# Varying a nanobody against an ANTAR domain-containing protein

The target is an ANTAR domain-containing protein, with the sequence: MDDWRRFAQQMASLARDLLSQESLHDTLDRITASATELVEDCDAAGILILRGTKVQSLAPTEQVVIDSDALQGRVGEGPCFDAARSGTGERQFRIADFTDEAQRWPKYVPEARKLNLGSMMGFLLFTEDEDLGALNMYSYRPGAFTEADETAGWLLASHAAVAFSSARTHAQMQEAIGTRHIIGEAMGILMGRHRMSEDQAFAALRRYSQDHNVKLRNVAAQVCERGGLPEPTDKR

The starting nanobody is: QLQLVESGGGLVQAGGSMRLSCAASRNIKSVHVGWHRQAPGKQRELVAKIFKRRPTYADSVKGRFTISRDNTKNTVYLQMNSLKVEDTAVYYCAALSVVSDKTYWGQGTQVTVSS

Here is the predicted structure of the unmutated complex.
């Protein structure tokens, strides 16, 4: 038996494929879907983002992930809130049987049981300022995750953290390229319509942006759509 | 690689029943597995799929078709009941591995429902 070798080969292939993803959403979707395939007893996975008391679900593989994340946010308790309050530097949390946690989470557990959740593992991807991101894996069966599954989860989470950071960098770079393009188009319109120099057109966009507290790319987009800078009376 | 071989197709009278089988060359318990069909002159369409314990069915077959699998035999089944002439098609077994980003197809088996 060499399930560990097969798992490592699958992870290596996945890591190469994740580098080729074009968007953050595609990368995150691929990661959580792969978690449900690579970890046999993982029925559902997702990425939870906690900002203060607000909980968001990214890349959920099943509706139950969204429902569990929203439940935690609604009642203000649960595994993600404990992880955020810990301050101990722990990088994972595990629930072997949700019914055994009723005293710890008296509002969350009864509702989570209505979702048929039996067990879970969570692995921190990042903590920055007041934000937390975690890869969460659920099973409908209590006691589902073994020590080998936890090790596999750590390896997957490590790749997910790198891929998540890399995908964000790619999305930020593509947004910057698109912003440069739209600004250039807006400048061309102003130069053609008002016989401005390139420097004058950029200065006009910047001045409008500063005077109205509107991001430069949004000013440029309005110029492209309207054919010129918005007049104060046009904003009505 | 993963090879899929369908069997169980043939001719059946309307109102009858038939079971299709799809034998996989290796373990398929952690991948998406299902059945698609293509009638003459139409596009291939999903009929049923199963992932873990969750089956999904096309509206046109709900209540009449049941997908199941036997992981010890690496085999997926499609039980087709109350068959209609409109169910006449080539039925293809498919398996999707998200990790490898590949869909594996069988060669297909003909199902013909006579009136």
């Amino acid at each position: 038996m060499d399930d560990w070798r097969r798992f490592a080969q699958q992870m290596a292939s996945l890591a190469r494929d994740l580098l080729s993803q074009e968007s953050l959403h595609d990368t995150l979707d691929r990661i959580t879907a792969s978690a449900t395939e690579l970890v046999e007893d993982c029925d559902a996975a997702g990425i939870l983002i906690l900002r203060g008391t607000k909980v968001q679900s990214l890349a959920p593989t099943e509706q139950v992930v969204i429902d569990s994340d929203a439940l935690q946010g609604r009642v203000g308790e649960g595994p993600c809130f404990d992880a955020a309050r810990s301050g101990t530097g722990e990088r994972q949390f595990r629930i072997a049987d949700f019914t055994d946690e009723a005293q710890r989470w008296p509002k969350y557990v009864p509702e989570a049981r209505k979702l048929n959740l039996g067990s879970m593992m969570g692995f921190l991807l990042f903590t920055e300022d007041e934000d937390l991101g975690a890869l969460n894996m659920y099973s409908y069966r209590p006691g589902a995750f073994t020590e080998a599954d936890e090790t596999a989860g750590w390896l997957l989470a490590s790749h997910a953290a790198v891929a998540f950071s890399s995908a964000r960098t790619h999305a930020q770079m593509q947004e910057a390229i698109g912003t440069r393009h739209i600004i250039g188009e807006a400048m061309g319109i102003l130069m053609g319509r008002h016989r401005m120099s390139e420097d004058q057109a950029f200065a006009a966009l910047r001045r409008y942006s500063q005077d109205h507290n509107v991001k430069l790319r949004n000013v440029a987009a309005q110029v492209c759509e309207r054919g010129g800078l918005p007049e104060p009376t046009d904003k009505r | 690689q993963l090879q899929l071989v369908e069997s169980g197709g043939g001719l059946v009278q309307a109102g009858g029943s038939m079971r299709l089988s799809c034998a996989a060359s290796r373990n398929i318990k952690s991948v998406h597995v299902g059945w698609h069909r293509q009638a003459p002159g139409k596009q291939r369409e999903l009929v049923a799929k199963i992932f873990k314990r969750r089956p999904t069915y096309a509206d046109s077959v709900k209540g009449r078709f049941t997908i199941s699998r036997d992981n010890t035999k690496n085999t997926v089944y499609l039980q087709m009941n109350s068959l209609k002439v409109e169910d006449t098609a080539v039925y293809y077994c498919a398996a999707l591995s998200v990790v490898s980003d590949k869909t594996y197809w069988g060669q297909g088996t003909q199902v013909t429902v006579s009136s």

Residues are numbered sequentially along each chain, not by an antibody scheme. All structures and binding changes described here come from computational prediction, not from measurement.

The site centres on a helical stretch of the target that carries R30, A33, S34, T36, E37 and L38, with further acidic groups at E40, D43 and E62. The nanobody meets it with all three binding loops. CDR1 lies against E37 and E40, CDR2 reaches T36, E40, D43 and E62, and CDR3 rests along the helix. Each mutant is made from the running best, initially the starting nanobody, and compared with it.

## 1. V31L and V98L

Combining V31L in CDR1 with V98L in CDR3 gives a mutant that ranks worse. In the starting nanobody, V31 rests against target E37, while V98 touches target A33 and hydrogen-bonds through its backbone to R30 and E37. Leucine adds a carbon and moves the branch point outward at each position. The mutant cannot be placed reliably on the target, so its contacts do not reveal which mutation is responsible.

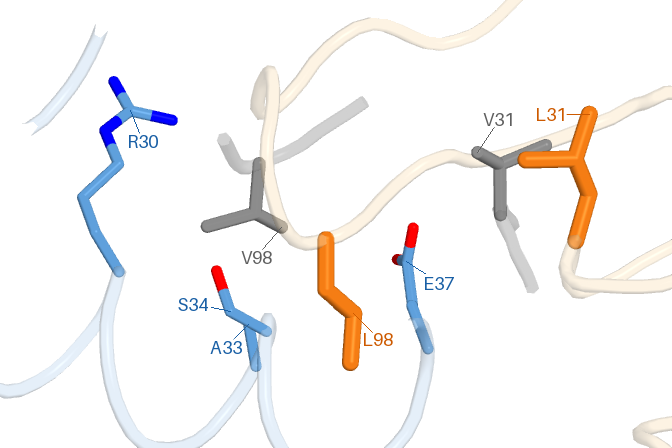
Nanobody mutations V31L and V98L near target R30, A33, S34 and E37, with old side chains in gray, new ones in orange and target residues in blue. Here and below, any dashes link polar atoms that lie close in one sampled model; the text counts only contacts that most of the models share.

## 2. R53Y

With R53Y in CDR2, predicted binding is reduced. The original arginine forms a salt bridge with target D43, which a neutral tyrosine cannot reproduce. Losing that charge pair is a plausible cause, although the mutant complex is too uncertain to show where the ring goes.

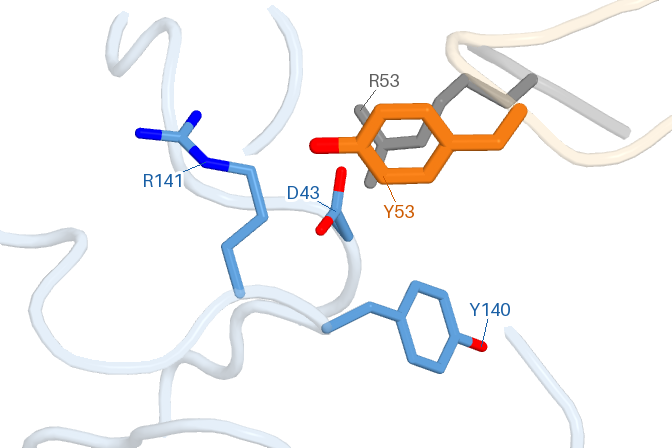
R53Y on the nanobody, beside target D43, Y140 and R141.

## 3. S30N

The CDR1 mutation S30N leaves predicted binding essentially unchanged. Serine lies against target E37, and the longer asparagine reaches E40 as well. Elsewhere, nanobody V99 loses its contact with target Q10. The exchange brings no net advantage, and the starting nanobody remains the running best.

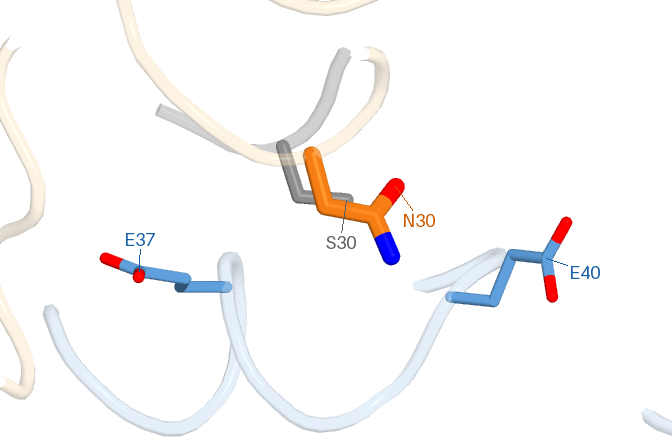
S30N on the nanobody, with target E37 and E40.

## 4. V31L

On its own, V31L ranks better. Both valine and leucine sit against target E37, so the gain involves no new partner. Leucine's longer reach may simply fit the nonpolar stem of the glutamate more closely. The result also suggests that V98L was the liability in mutant 1, at least alongside L31. V31L is carried forward.

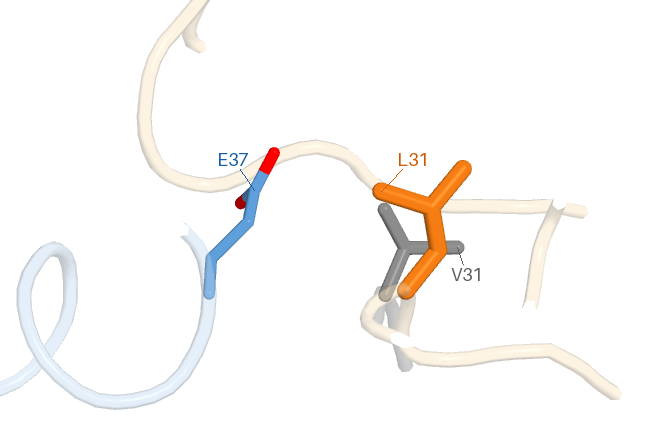
V31L on the nanobody, next to target E37.

## 5. S30T and V98A

Together, S30T in CDR1 and V98A in CDR3 are predicted to boost binding greatly. Where serine only rested against target E37, threonine also hydrogen-bonds to that residue's backbone and touches E40. Its extra methyl group may both add packing and help orient the hydroxyl.

At nanobody position 98, alanine keeps the contact with target A33 and the backbone hydrogen bond to E37. It also restores a backbone bond to target R30 that the V31L mutant lacked, perhaps by letting the loop settle closer. Neither mutation is tested alone, so the credit belongs to the pair, and both join the running best.

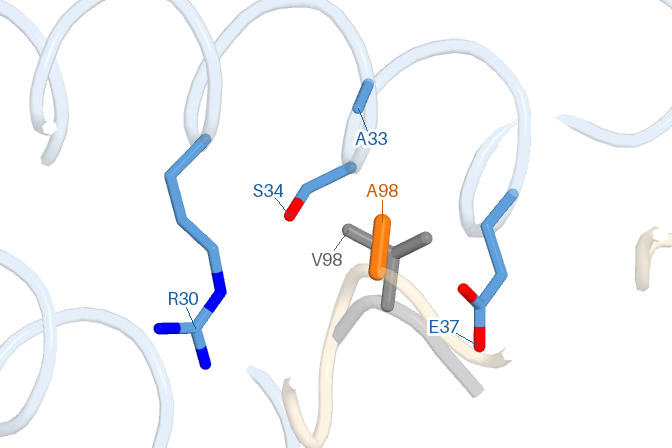
V98A on the nanobody, among target R30, A33, S34 and E37.

## 6. F51I and K52R

The CDR2 double mutant F51I, K52R ranks far worse. In the running best, F51 leans on target T36, and K52 hydrogen-bonds to the target backbone at T36, E40 and C42. Lysine's compact ammonium group suits a cluster of backbone carbonyls, where arginine's broad, flat tip may not fit. Isoleucine also removes an aromatic ring. No dependable arrangement emerges for the mutant, and either change could be to blame.

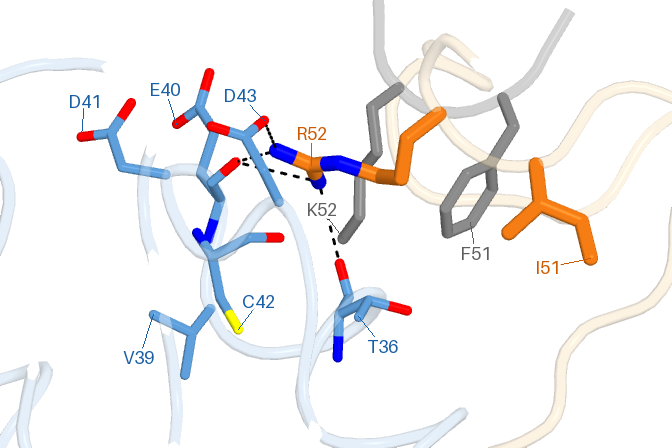
F51I and K52R on the nanobody, with target T36 and V39 through D43.

## 7. D101N

Predicted binding is about the same after D101N in CDR3. Aspartate both touches target R30 and forms a salt bridge with it, whereas the similarly shaped but neutral asparagine keeps only the touch. This charge pair appears to contribute little, as is common when water competes for the charges. The running best retains D101.

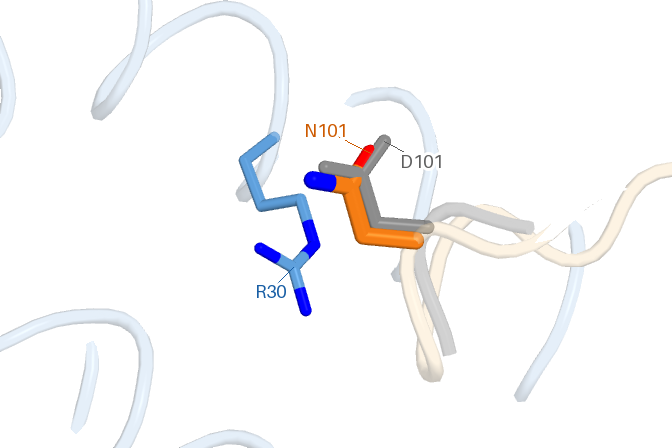
D101N on the nanobody, beside target R30.

## 8. V99A

The CDR3 mutation V99A is predicted to diminish binding sharply. Valine nestles against target S34, E37 and L38, while its backbone hydrogen-bonds to R30 and E37. Alanine offers the same backbone groups, yet the mutant has no reliable placement. Valine's two methyl groups probably supply packing that holds this part of the loop on the helix.

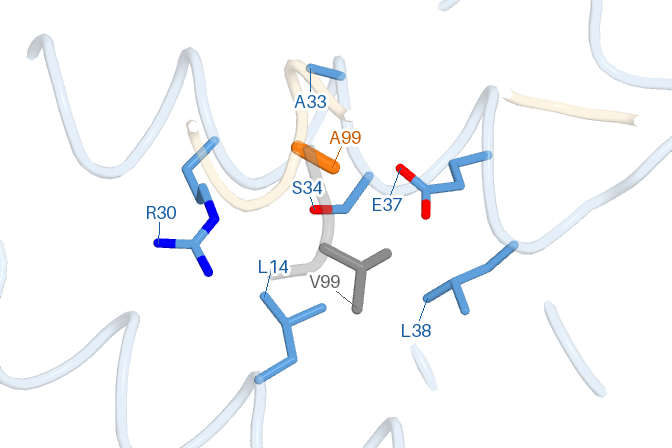
The V99A mutant laid onto the earlier design's pose, with target L14, R30, A33, S34, E37 and L38.

## 9. F51Y

With F51Y in CDR2, the nanobody ranks far worse. Phenylalanine rests against target T36, and tyrosine makes a hydrogen bond to it instead. These contacts alone do not explain so large a loss. The added hydroxyl may displace the ring, or cost more to strip of water than the bond returns. A new hydrogen bond is not automatically a gain.

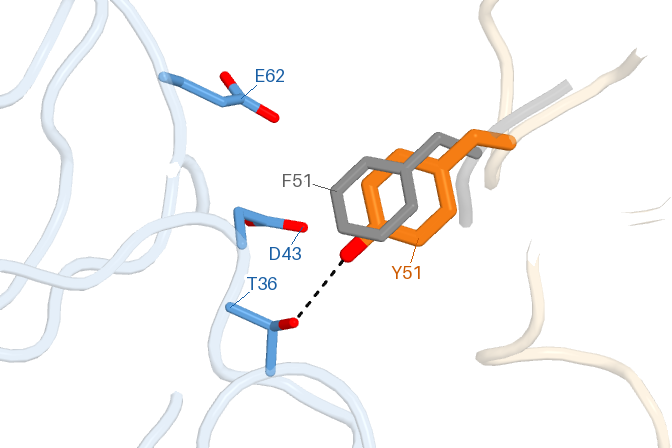
F51Y on the nanobody, near target T36, D43 and E62.

## 10. K29Y and A98Q

Pairing K29Y in CDR1 with A98Q in CDR3 leaves the ranking roughly level. Tyrosine gives up lysine's salt bridge with target E40 but still lies against that residue. Glutamine preserves alanine's contact with target A33 and its backbone bonds to R30 and E37. Position 98 therefore seems to follow no simple rule that smaller is better, although opposing effects of the two mutations could cancel. Neither is kept.

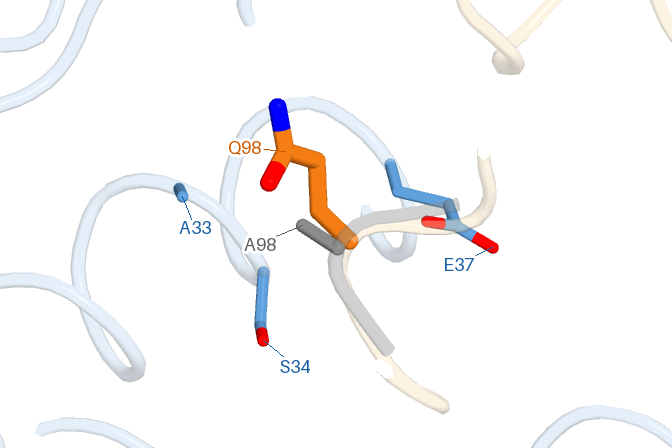
A98Q on the nanobody, with target A33, S34 and E37.

## 11. S100D

With S100D in CDR3, predicted binding is improved. Serine only grazes target R30, whereas aspartate forms a salt bridge with R6, on a helix near the target's N terminus. Nanobody V99 gains contacts with target R6 and F7, while A98 and V99 lose their backbone bonds to target R30. The new charge pair and wider packing apparently outweigh those bonds. S100D enters the running best.

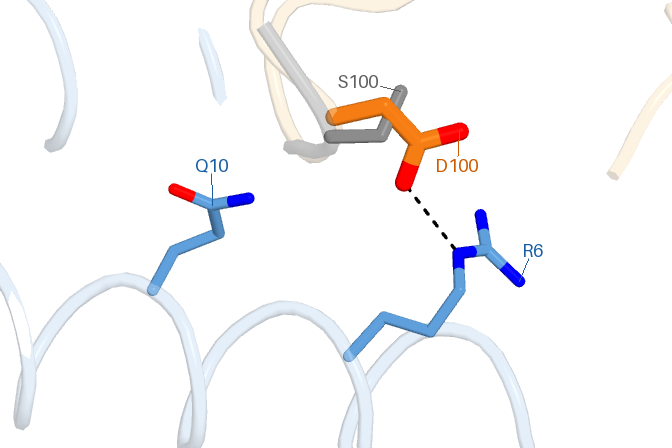
S100D with target R6 and Q10, the previous nanobody laid onto the new pose.

## 12. D100T

Changing the same position again, D100T ranks far worse. The salt bridge with target R6 disappears, and threonine merely brushes R30. Nanobody V99 loses target R6 and F7, and the backbone bonds from A98 and V99 to target R30 return. Serine and threonine thus give the same pattern, which supports the inference that negative charge at position 100 favors the arrangement involving R6.

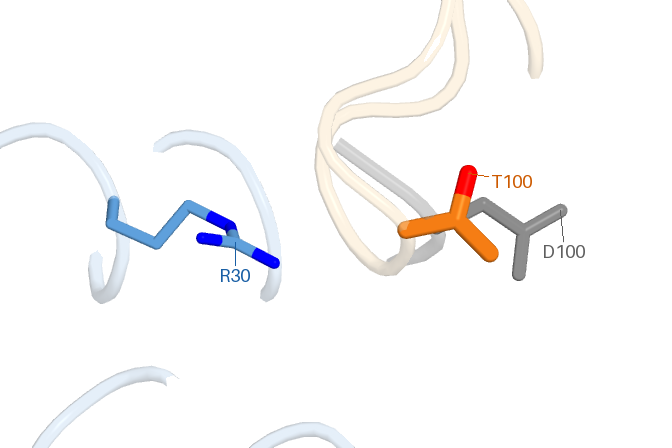
D100T with target R30, the previous nanobody laid onto the new pose.

## 13. L31I and R54S

L31I in CDR1 and R54S in CDR2 together reduce predicted binding. Isoleucine touches target E37 as leucine does, but the short serine loses arginine's salt bridge with target E62 and finds no consistent partner. That lost bridge is the more visible explanation. Mutant 4 shows that position 31 can matter without changing partners, however, so isoleucine may contribute too.

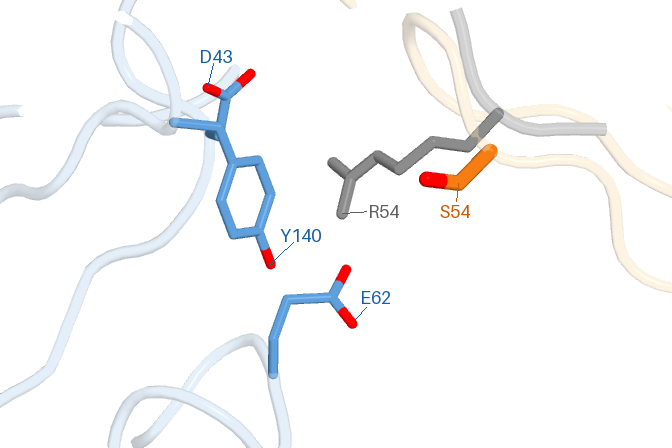
R54S on the nanobody, near target D43, E62 and Y140.

## 14. F51P and V99I

The mutant carrying F51P in CDR2 and V99I in CDR3 ranks far worse. In the running best, F51 now only skims target T36, D43 and E62, and proline retains just a faint contact with E62. Isoleucine keeps all of valine's partners, adding target D3 and a backbone bond to Q10. Nanobody K52 gains a bond to the backbone of target V39, and both K52 and R53 come against target D43, but R54 loses its bridge to target E62.

Added contacts evidently do not ensure a better rank. Proline may distort CDR2, or isoleucine may crowd its site, and this pair cannot separate the two.

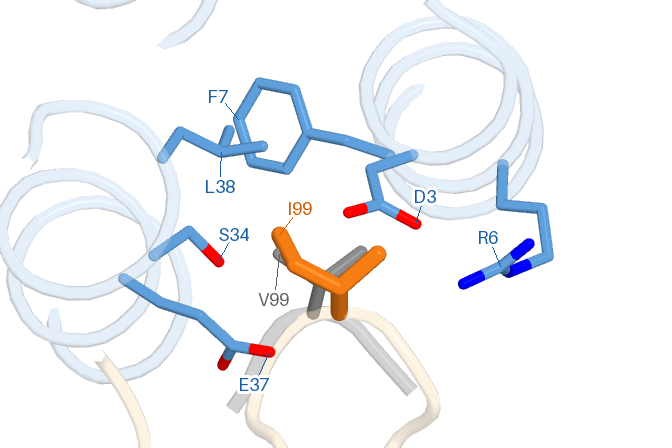
V99I on the nanobody, among target D3, R6, F7, S34, E37 and L38.

## 15. K29V

Predicted binding is greatly reduced by K29V in CDR1. Lysine lies along target E40 and forms a salt bridge with it, while the valine mutant yields no trustworthy complex. Charge is unlikely to be the whole story, since neutral tyrosine is tolerated alongside A98Q in mutant 10. Lysine and tyrosine can both reach E40, and valine may be too short.

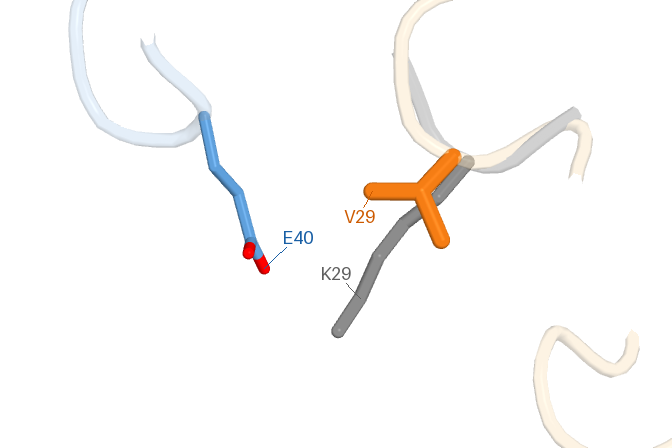
The K29V mutant laid onto the earlier design's pose, with target E40.

## The resulting design

The overall best is mutant 11, which carries S30T, V31L, V98A and S100D. It ranks far better than the starting nanobody, and its interface is predicted with confidence.

Its sequence is: QLQLVESGGGLVQAGGSMRLSCAASRNIKTLHVGWHRQAPGKQRELVAKIFKRRPTYADSVKGRFTISRDNTKNTVYLQMNSLKVEDTAVYYCAALSAVDDKTYWGQGTQVTVSS

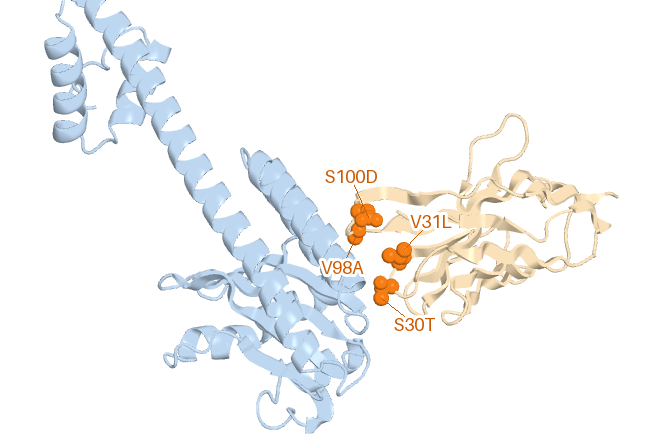
The whole final complex, with the target in pale blue, the nanobody in pale orange and the side chains that differ from the start as orange spheres.

## What this target wants from a binder

The predictions favor a binder that surrounds target E37, using nanobody T30 and L31 from CDR1 and hydrogen bonds from S97 and the backbone of A98 and V99 in CDR3. Leucine is preferred to valine at position 31, and T30 and A98 are supported as a pair. Valine at 99 provides nonpolar packing, and aspartate at 100 extends the interface to target R6.

Toward the target's acidic loops, the predictions favor a side chain at nanobody position 29 long enough to reach target E40, and phenylalanine at 51. They also support retaining the basic run K52, R53 and R54, although only R53 is tested alone, and in the final design it sits near the like-charged target R141 without its original bridge to D43. The charge at nanobody position 101 appears dispensable.

The changes to avoid, by these predictions, are alanine at 99, valine at 29, a neutral hydroxyl side chain at 100, tyrosine at 51 or 53, and probably leucine at 98.